Scientist: The target is a ferrous iron transporter FeoA-like domain-containing protein from Chloroflexota, possibly just one domain of it: MIPVAVMNLSMAASGEKVRMVSIQGGHELRKRLADLGLNIGEEVYVIQVACDGPMLLGVKDSRLAIGRGMAHKIMVEPA

The starting binder is a nanobody: QWQLVESGGGLVQAGGSLRLSCTASGFTISSYYAAWYRQTAGNEREWVAFISKSGSASYAKSVKGRFTISRDNAKNTVYLQMNSLKPEDTAVYYCATFVPDPFGIETPGYWGQGTPVTVSS

Predicted complex (target, then binder):
């Protein structure tokens, strides 16, 4: 077990604040996430993990919903 | 033409209740995530409540336990029931639906015109 708490964003709970570590995806996905404020090192608030699968996130002044598959591609650490 | 029209705002005394309505036309509102936001003069819109396509709700901490978001699919309408209102709830309330991008990431994309709510002390 690695003592560093790097995890998939999909594992984060409602109310957690996390920091972006890496994105498992191609250049176009990384650019889109960056345009939305989801840059490496940026803090992300997990507002809600909905029972039907999507996660509602807050990044600075932005709010966005992503599916669990997308959340699996985003690695985070506790902020 | 896609439209969201909010209604139900007005003047109410602290401790009172209001029910806001957001009626969609030109599209089926239950096919989209929907949310209520509010805005005071000189500030950015603040998220208040969210409802998923299946009807799951979430709330900002400042309103949890006092506000309830719901949806009536037959009327193509999302509601915000606001109880135990406080002067700090005074704002223009906006309904929004989230819009997906090519990666399936959803952000608010359609907005109503807003309905003003004033809570007097």
């Amino acid at each position: 077990m690695i003592p560093v708490a790097v995890m998939n964003l999909s594992m984060a709970a409602s109310g957690e604040k996390v920091r972006m570590v890496s994105i498992q995806g191609g250049h176009e996905l990384r650019k889109r996430l960056a345009d939305l404020g989801l840059n490496i090192g940026e803090e992300v608030y997990v507002i809600q993990v909905a029972c039907d699968g999507p996660m509602l996130l807050g990044v600075k002044d932005s709010r966005l919903a992503i599916g669990r598959g997308m959340a699996h591609k985003i690695m985070v650490e506790p902020a | 033409q896609w439209q969201l029209v909010e209604s139900g705002g007005g003047l109410v005394q602290a401790g009172g209740s209001l029910r806001l309505s957001c009626t969609a036309s030109g599209f089926t509102i239950s096919s989209y995530y929907a949310a209520w936001y509010r805005q005071t003069a000189g500030n950015e819109r603040e998220w208040v409540a969210f409802i998923s396509k299946s009807g799951s709700a979430s709330y900002a901490k400042s309103v949890k336990g006092r506000f309830t978001i719901s949806r009536d699919n037959a009327k193509n309408t999302v509601y915000l029931q606001m109880n135990s209102l406080k002067p700090e709830d005074t704002a223009v309330y906006y309904c929004a639906t989230f819009v997906p991008d090519p990666f399936g990431i959803e952000t608010p994309g359609y907005w109503g015109q807003g309905t003003p709510v004033t809570v007097s002390s």

How does it sit on the target?

Colleague: All structures and binding outcomes here are computed predictions, not experimental measurements. Numbering is sequential along each chain, without an antibody scheme.

In CDR3, F103 and I105 lie against the target's helical residues, D101 forms a salt bridge with target R32, and E106 pairs its backbone with target A65. Binder Y33, W47, F50 and F98 cover a largely hydrophobic patch around target P54, L56 and L64. CDR2 adds hydrogen bonds to target Q48 and D52.

Scientist: Would F103D with E106F, both in CDR3, tighten or loosen the grip?

Colleague: Loosen it greatly, by prediction. Binder F103 rests against target E28, L29 and R32, and aspartate would replace that ring with a negative charge near E28. This candidate has no reliable pose, so that is an inference, and E106F may contribute.

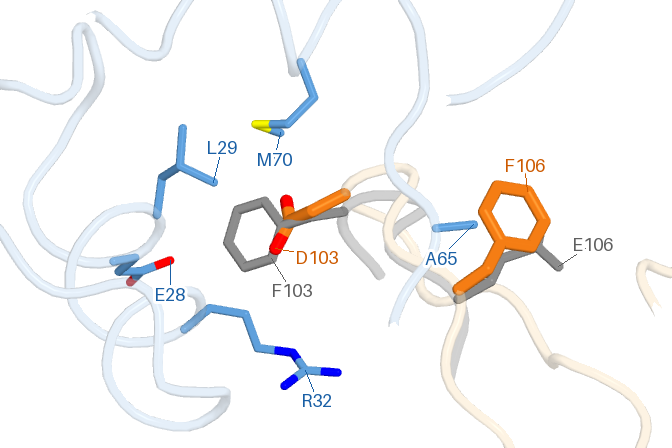
F103D and E106F near target E28, L29, R32, A65 and M70, with old side chains gray, new ones orange and target residues blue. Each close-up shows one of several predicted models, with close polar atoms joined by dashes; some don't hold up in repeat predictions, and the text doesn't count them.

Scientist: Do A57Y and S58N in CDR2, with D101Y, compromise recognition?

Colleague: Yes, predicted recognition suffers. Binder A57 and S58 both meet target Q48, while D101 pairs with target R32. Tyrosine cannot keep that salt bridge, and larger residues might crowd Q48, but the new arrangement is uncertain.

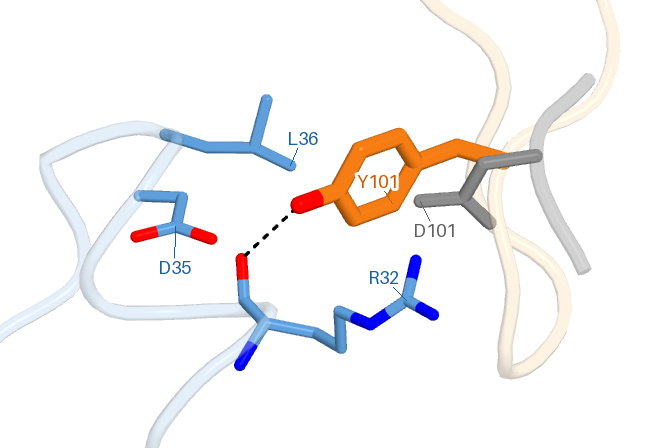
D101Y with target R32, D35 and L36.

Scientist: How does the combination of S56D, A57V and D101L look for binding?

Colleague: Poor; modelled binding deteriorates. Binder S56 only grazes target C51, whereas A57 bonds to target Q48 through its backbone. Leucine again removes the charge facing target R32, a plausible cost, though no dependable pose confirms it.

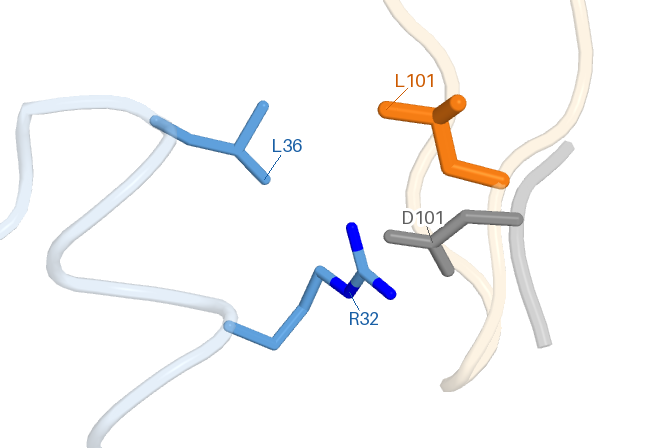
D101L with target R32 and L36.

Scientist: Is a candidate with K53R, S54R and F98Y likely to gain or lose affinity?

Colleague: It is predicted to gain, and becomes the current lead. In CDR2, residue 53 still just brushes target D52, while R54 keeps serine's packing there without its hydrogen bond. In CDR3, Y98 retains target L64 but gives up L56. These contacts don't explain the gain, although extra positive charge near the acidic D52 may help.

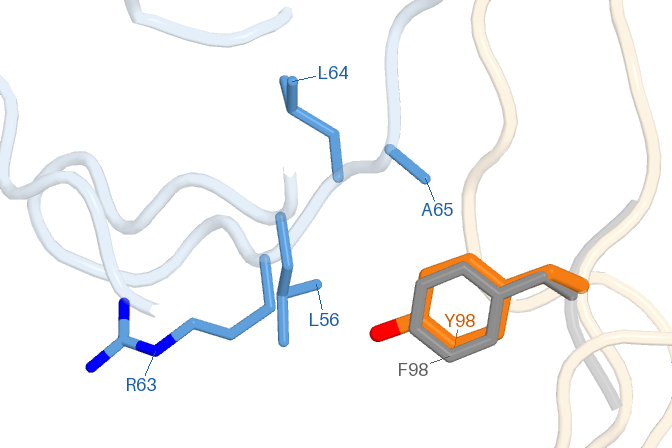
F98Y with target L56, R63, L64 and A65.

Scientist: On that lead, would F50R with T107M tighten or loosen the hold?

Colleague: The predicted hold loosens sharply. F50 in CDR2 covers target L56, and T107 in CDR3 touches target L36 and L64. The candidate cannot be placed with confidence, but arginine's charge seems ill suited to a leucine surface, and methionine may need more room than threonine.

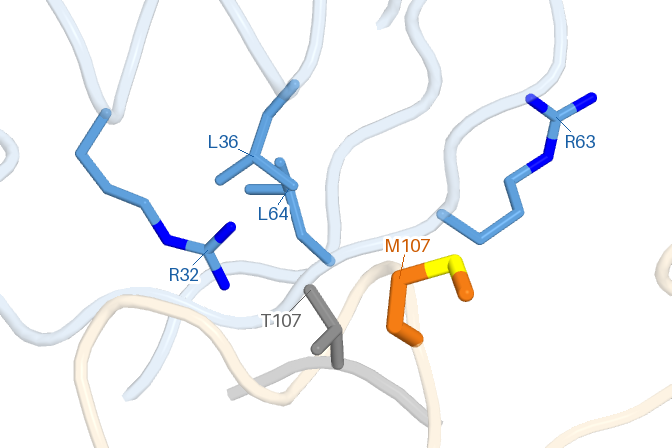
T107M, laid onto the earlier design's pose, with target R32, L36, R63 and L64.

Scientist: Does F50I with F103E compromise recognition?

Colleague: Yes, severely, in the prediction. Binder I50 still reaches target L56, but E103 loses target L29 while staying beside E28 and R32. Binder A57 also loses its bond to target Q48. Lost hydrophobic cover and neighbouring acids may outweigh a new salt bridge between binder R54 and target D52.

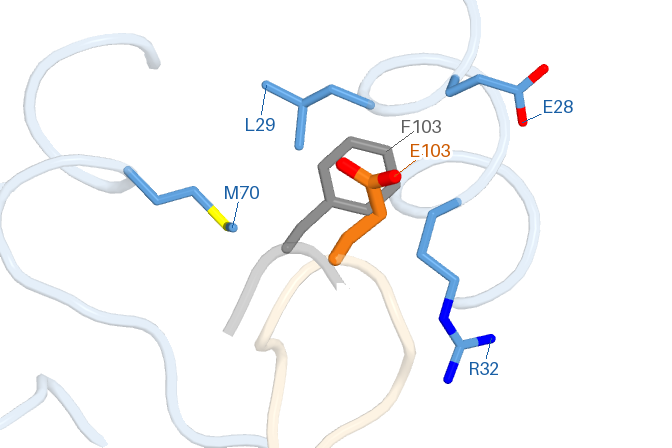
F103E with target E28, L29, R32 and M70.

Scientist: How does Y33F in CDR1, paired with S58G, look for binding?

Colleague: Unfavorable; computed binding weakens. Binder F33 keeps tyrosine's contacts with target P54 and A65. Glycine, however, gives up serine's hydrogen bond and packing with target Q48, even as binder F50 picks up contact there. That lost bond is a plausible cause, though neither swap appears alone.

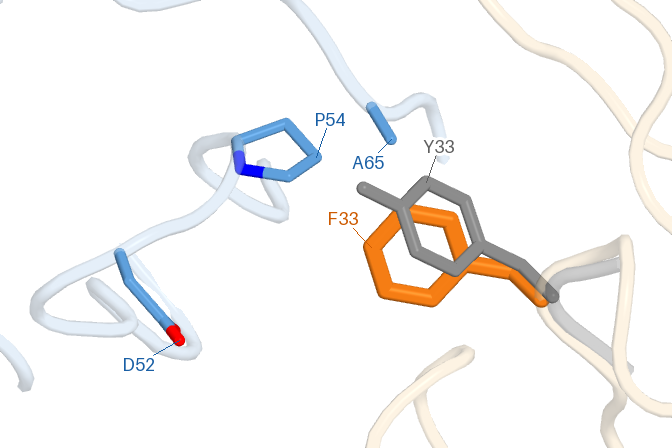
Y33F with target D52, P54 and A65.

Scientist: Should F50P with Y98F gain or lose affinity?

Colleague: It is expected to lose affinity. Binder P50 still touches target L56, F98 adds target L56 and R63 to its L64 contact, and other contacts appear. Yet binder A57 loses its backbone bond to target Q48. Proline may distort the strand leading into CDR2, at a cost the extra contacts cannot repay.

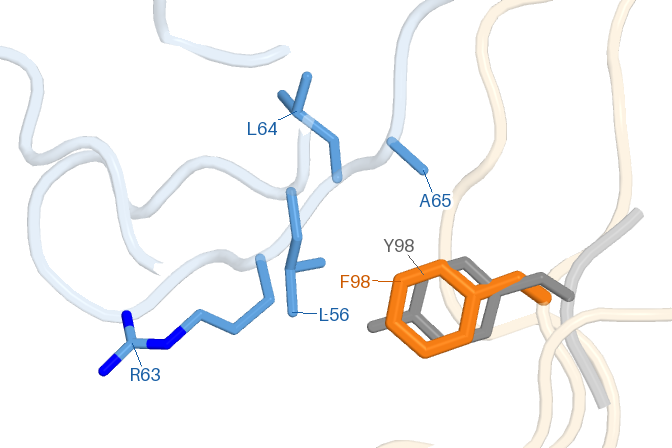
Y98F with target L56, R63, L64 and A65.

Scientist: Would I29L, Y33D and Y98F together tighten or loosen the grip?

Colleague: Loosen it, according to the model. Binder residue 29, in CDR1, makes no lasting contact either way, and F98 adds target L56 and A65. But D33 only skims target P54, where tyrosine covers both P54 and A65. A short, charged side chain probably suits that nonpolar spot poorly.

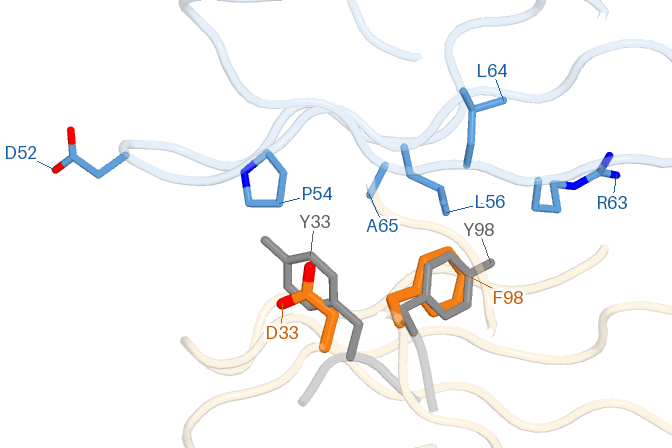
Y98F and Y33D with target D52, P54, L56, R63, L64 and A65.

Scientist: Is recognition compromised by Y33I, F50L and R53N?

Colleague: Yes, it is predicted to decline. Binder I33 trades tyrosine's packing for a faint touch on target A65, while L50 stays on target L56. N53 loses arginine's light contact with target D52, and binder R54 stops packing there too. Any of these swaps could contribute.

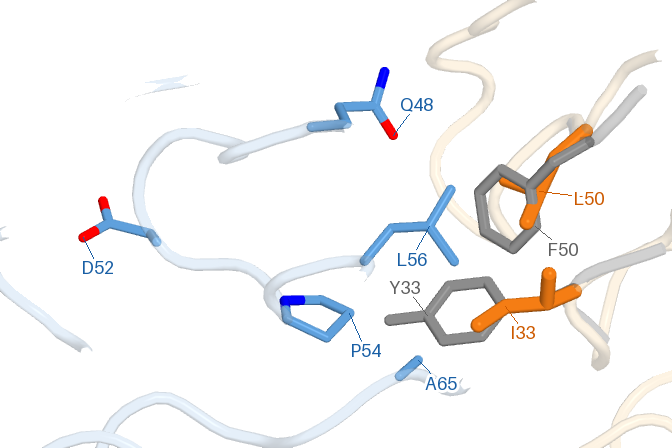
Y33I and F50L with target Q48, D52, P54, L56 and A65.

Scientist: How does Y33I with A34M look for binding?

Colleague: Promising: predicted binding improves, and both swaps join the current lead. Binder I33 only brushes target P54, L56 and A65, and residue 34 has no stable target contact before or after, so the contacts don't explain it. Methionine might support CDR1 from within. Since Y33I is accepted here, F50L or R53N looks more suspect in the previous candidate.

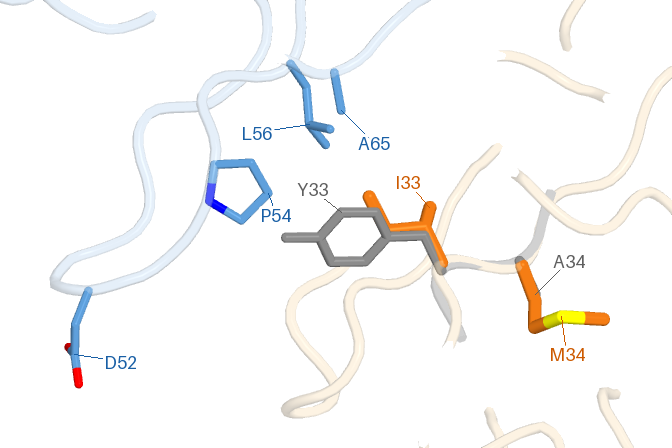
Y33I and A34M with target D52, P54, L56 and A65.

Scientist: Assess whether F50L with R53M is likely to gain or lose affinity.

Colleague: A large loss is predicted. In the current lead, F50 spans target L56 and R63, whereas leucine reaches only L56. Binder M53 also drops arginine's glancing contact with target P54. The broad aromatic ring may fill this space better, although R53M could share the blame.

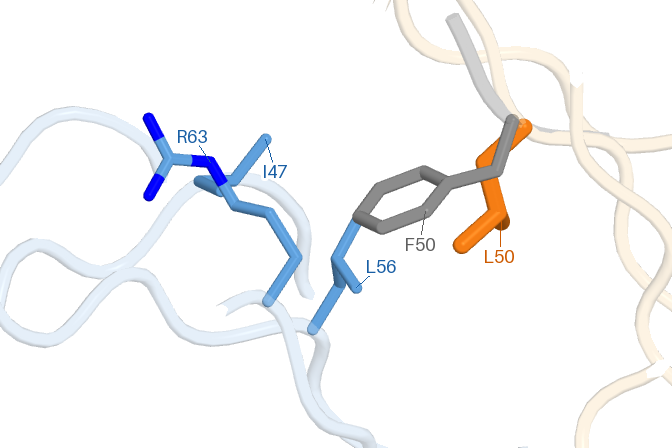
F50L with target I47, L56 and R63.

Scientist: Would F103D with E106F tighten or loosen the grip of this lead?

Colleague: Loosen it, the model suggests. Binder D103 keeps target L29 and M70 but loses E28 and R32, and binder D101 stops packing against R32. F106 preserves the backbone bond to target A65 and adds packing, while binder G104 gains a bond to target G67. Those gains apparently cannot offset thinner contact with the helix.

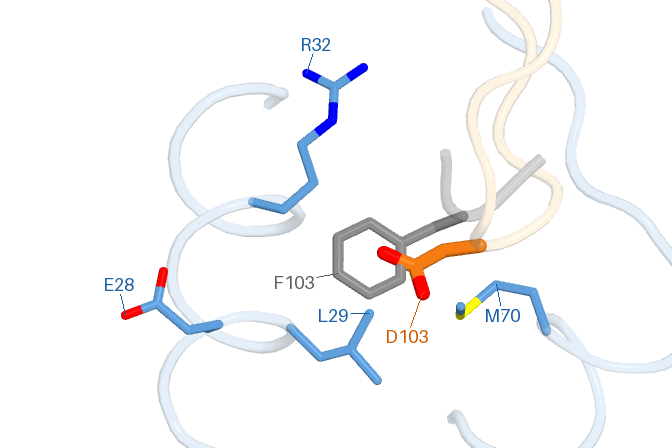
F103D with target E28, L29, R32 and M70.

Scientist: Does S52Q with F103Y compromise recognition?

Colleague: No, predicted recognition improves, making this the current lead. Binder S52 has no steady contact in the preceding lead, but the longer glutamine hydrogen-bonds to target Q48 and the backbone of P54. Y103 keeps a ring against target L29, R32 and M70 while leaving E28. Binder G104 bonds to target G67, and binder I33 and E106 gain packing. Either swap, or both, may be responsible.

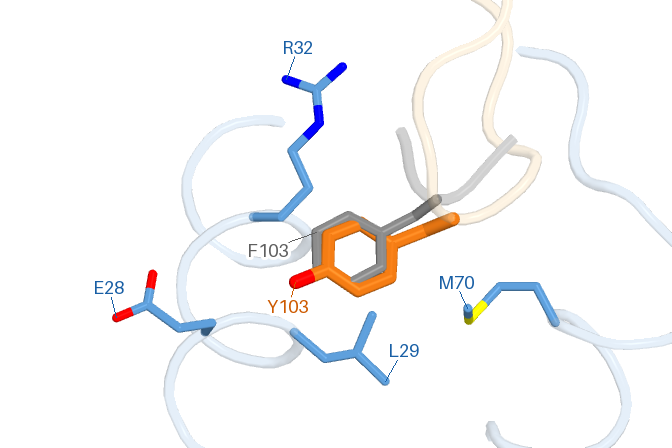
F103Y with target E28, L29, R32 and M70.

Scientist: How do Y103R and P108L, both in CDR3, look for binding?

Colleague: Very poor; computed binding falls steeply, with no trustworthy pose. Arginine would replace the ring on target L29 and M70 with a positive charge beside target R32. Binder P108 hardly meets target R63, but its rigidity may help shape the loop.

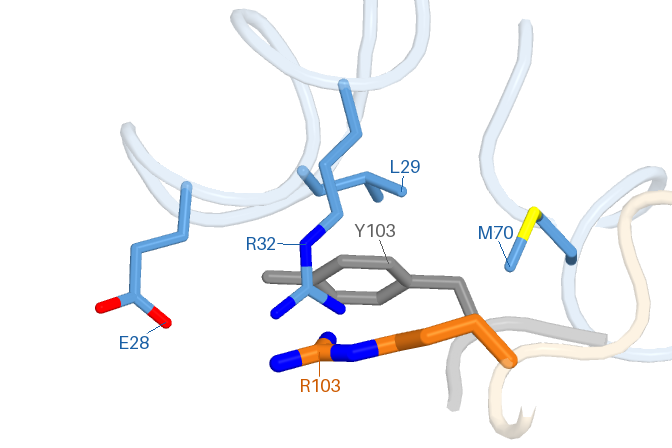
Y103R with target E28, L29, R32 and M70.

Scientist: Is affinity likely to rise or fall with S58D, Y103R and E106F?

Colleague: It is expected to fall a long way. The swaps affect binder S58's bond to target Q48, Y103's helical contacts and E106's packing on target A65. The new geometry is unresolved. Y103R recurs in another large loss, which suggests repulsion from target R32 without isolating it.

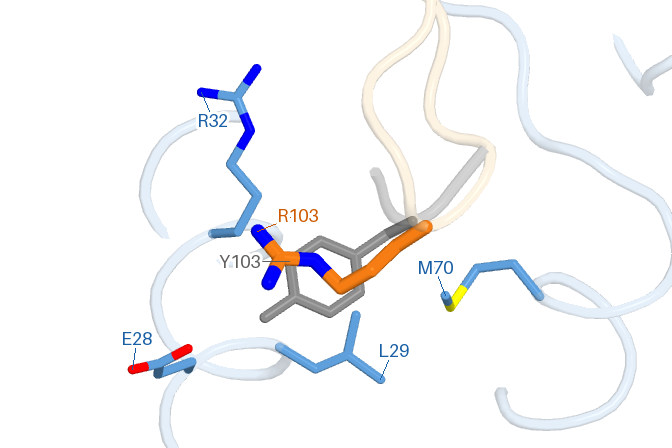
Y103R with target E28, L29, R32 and M70.

Scientist: Would S56R, D101R and G104R tighten or loosen the hold?

Colleague: Loosen it drastically, by prediction, leaving no credible pose. Binder S56 merely grazes target Q48, but D101R puts a like charge where the salt bridge to target R32 forms. Binder G104 pairs its backbone with target G67, a close approach that a bulky side chain could obstruct.

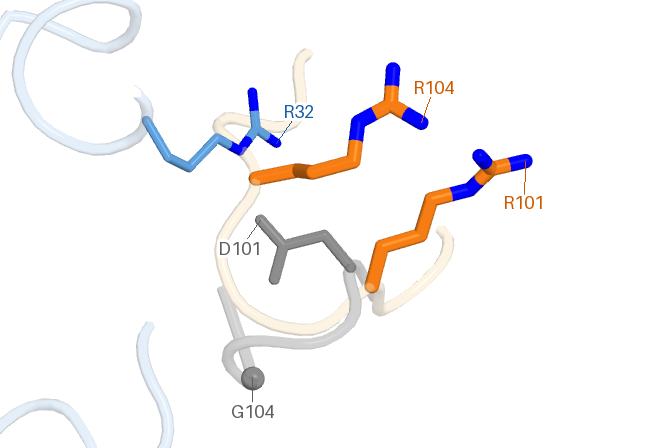
G104R and D101R, laid onto the earlier design's pose, with target R32.

Scientist: Does I33P with Y103F compromise recognition?

Colleague: Yes, modelled recognition weakens. Binder P33 loses target P54, and F103 trades target M70 for E28. Binder Y98 and G104 lose hydrogen bonds to the target backbone at R63 and G67, despite added CDR3 packing on target L64. Proline may reshape CDR1, or the ring swap may shift CDR3.

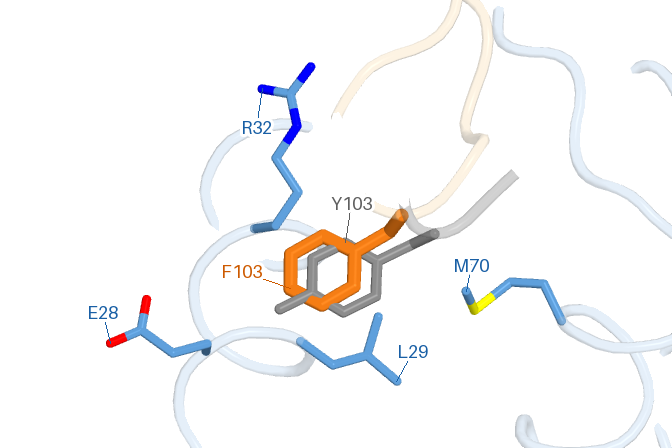
Y103F with target E28, L29, R32 and M70.

Scientist: How does F50Y with A57N look for binding?

Colleague: Very unfavorable; predicted binding drops heavily. Binder Y50 still lies on target L56, but N57 loses the backbone bond to target Q48, and binder I33 comes off target P54. The added hydroxyl or the larger residue at 57 may push the loops out of position.

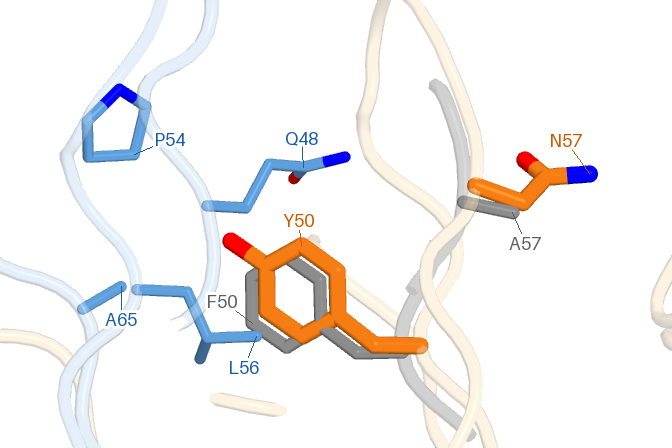
F50Y and A57N with target Q48, P54, L56 and A65.

Scientist: Which candidate is best overall?

Colleague: The one carrying Y33I, A34M, S52Q, K53R, S54R, F98Y and F103Y. It is predicted to bind far better than the start, with a confidently modelled interface: QWQLVESGGGLVQAGGSLRLSCTASGFTISSYIMAWYRQTAGNEREWVAFIQRRGSASYAKSVKGRFTISRDNAKNTVYLQMNSLKPEDTAVYYCATYVPDPYGIETPGYWGQGTPVTVSS

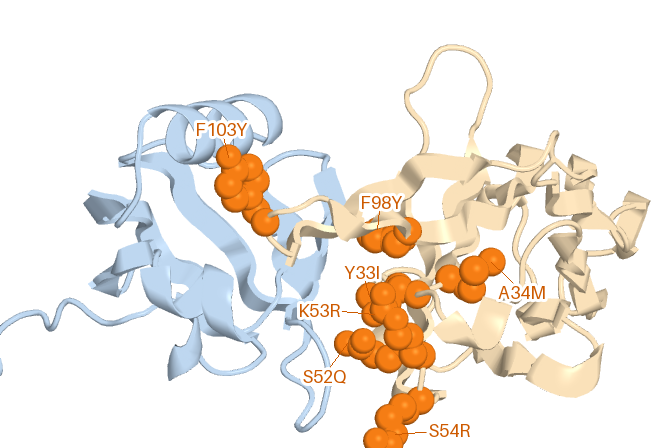
The whole final complex, with the target pale blue, the binder pale orange and side chains that differ from the start as orange spheres.

Scientist: So what does this target want from a binder?

Colleague: The predictions favor a hydrophobic centre with polar partners around it, though the swaps come in groups, so individual preferences are inferred. Against the target's helices, they favor an aromatic ring at binder 103, hydrophobic I105 on target L33, L36 and I66, and acidic D101 opposite target R32. Binder G104 and E106 supply backbone pairing with target G67 and A65.

Across the target's strands, they favor phenylalanine at binder 50 over target L56, flanked by the aromatic binder residues W47 and Y98, with nonpolar I33, accompanied by M34, beside target P54. Around target Q48, they favor hydrogen-bonding side chains at binder 52 and 58 and a small alanine at 57, with binder R54 near target D52.

They disfavor candidates that put either charge at binder 103, remove the acid at 101, replace F50, enlarge A57, or place aspartate or proline at 33. Extra contacts elsewhere do not appear to make up for disturbing these positions.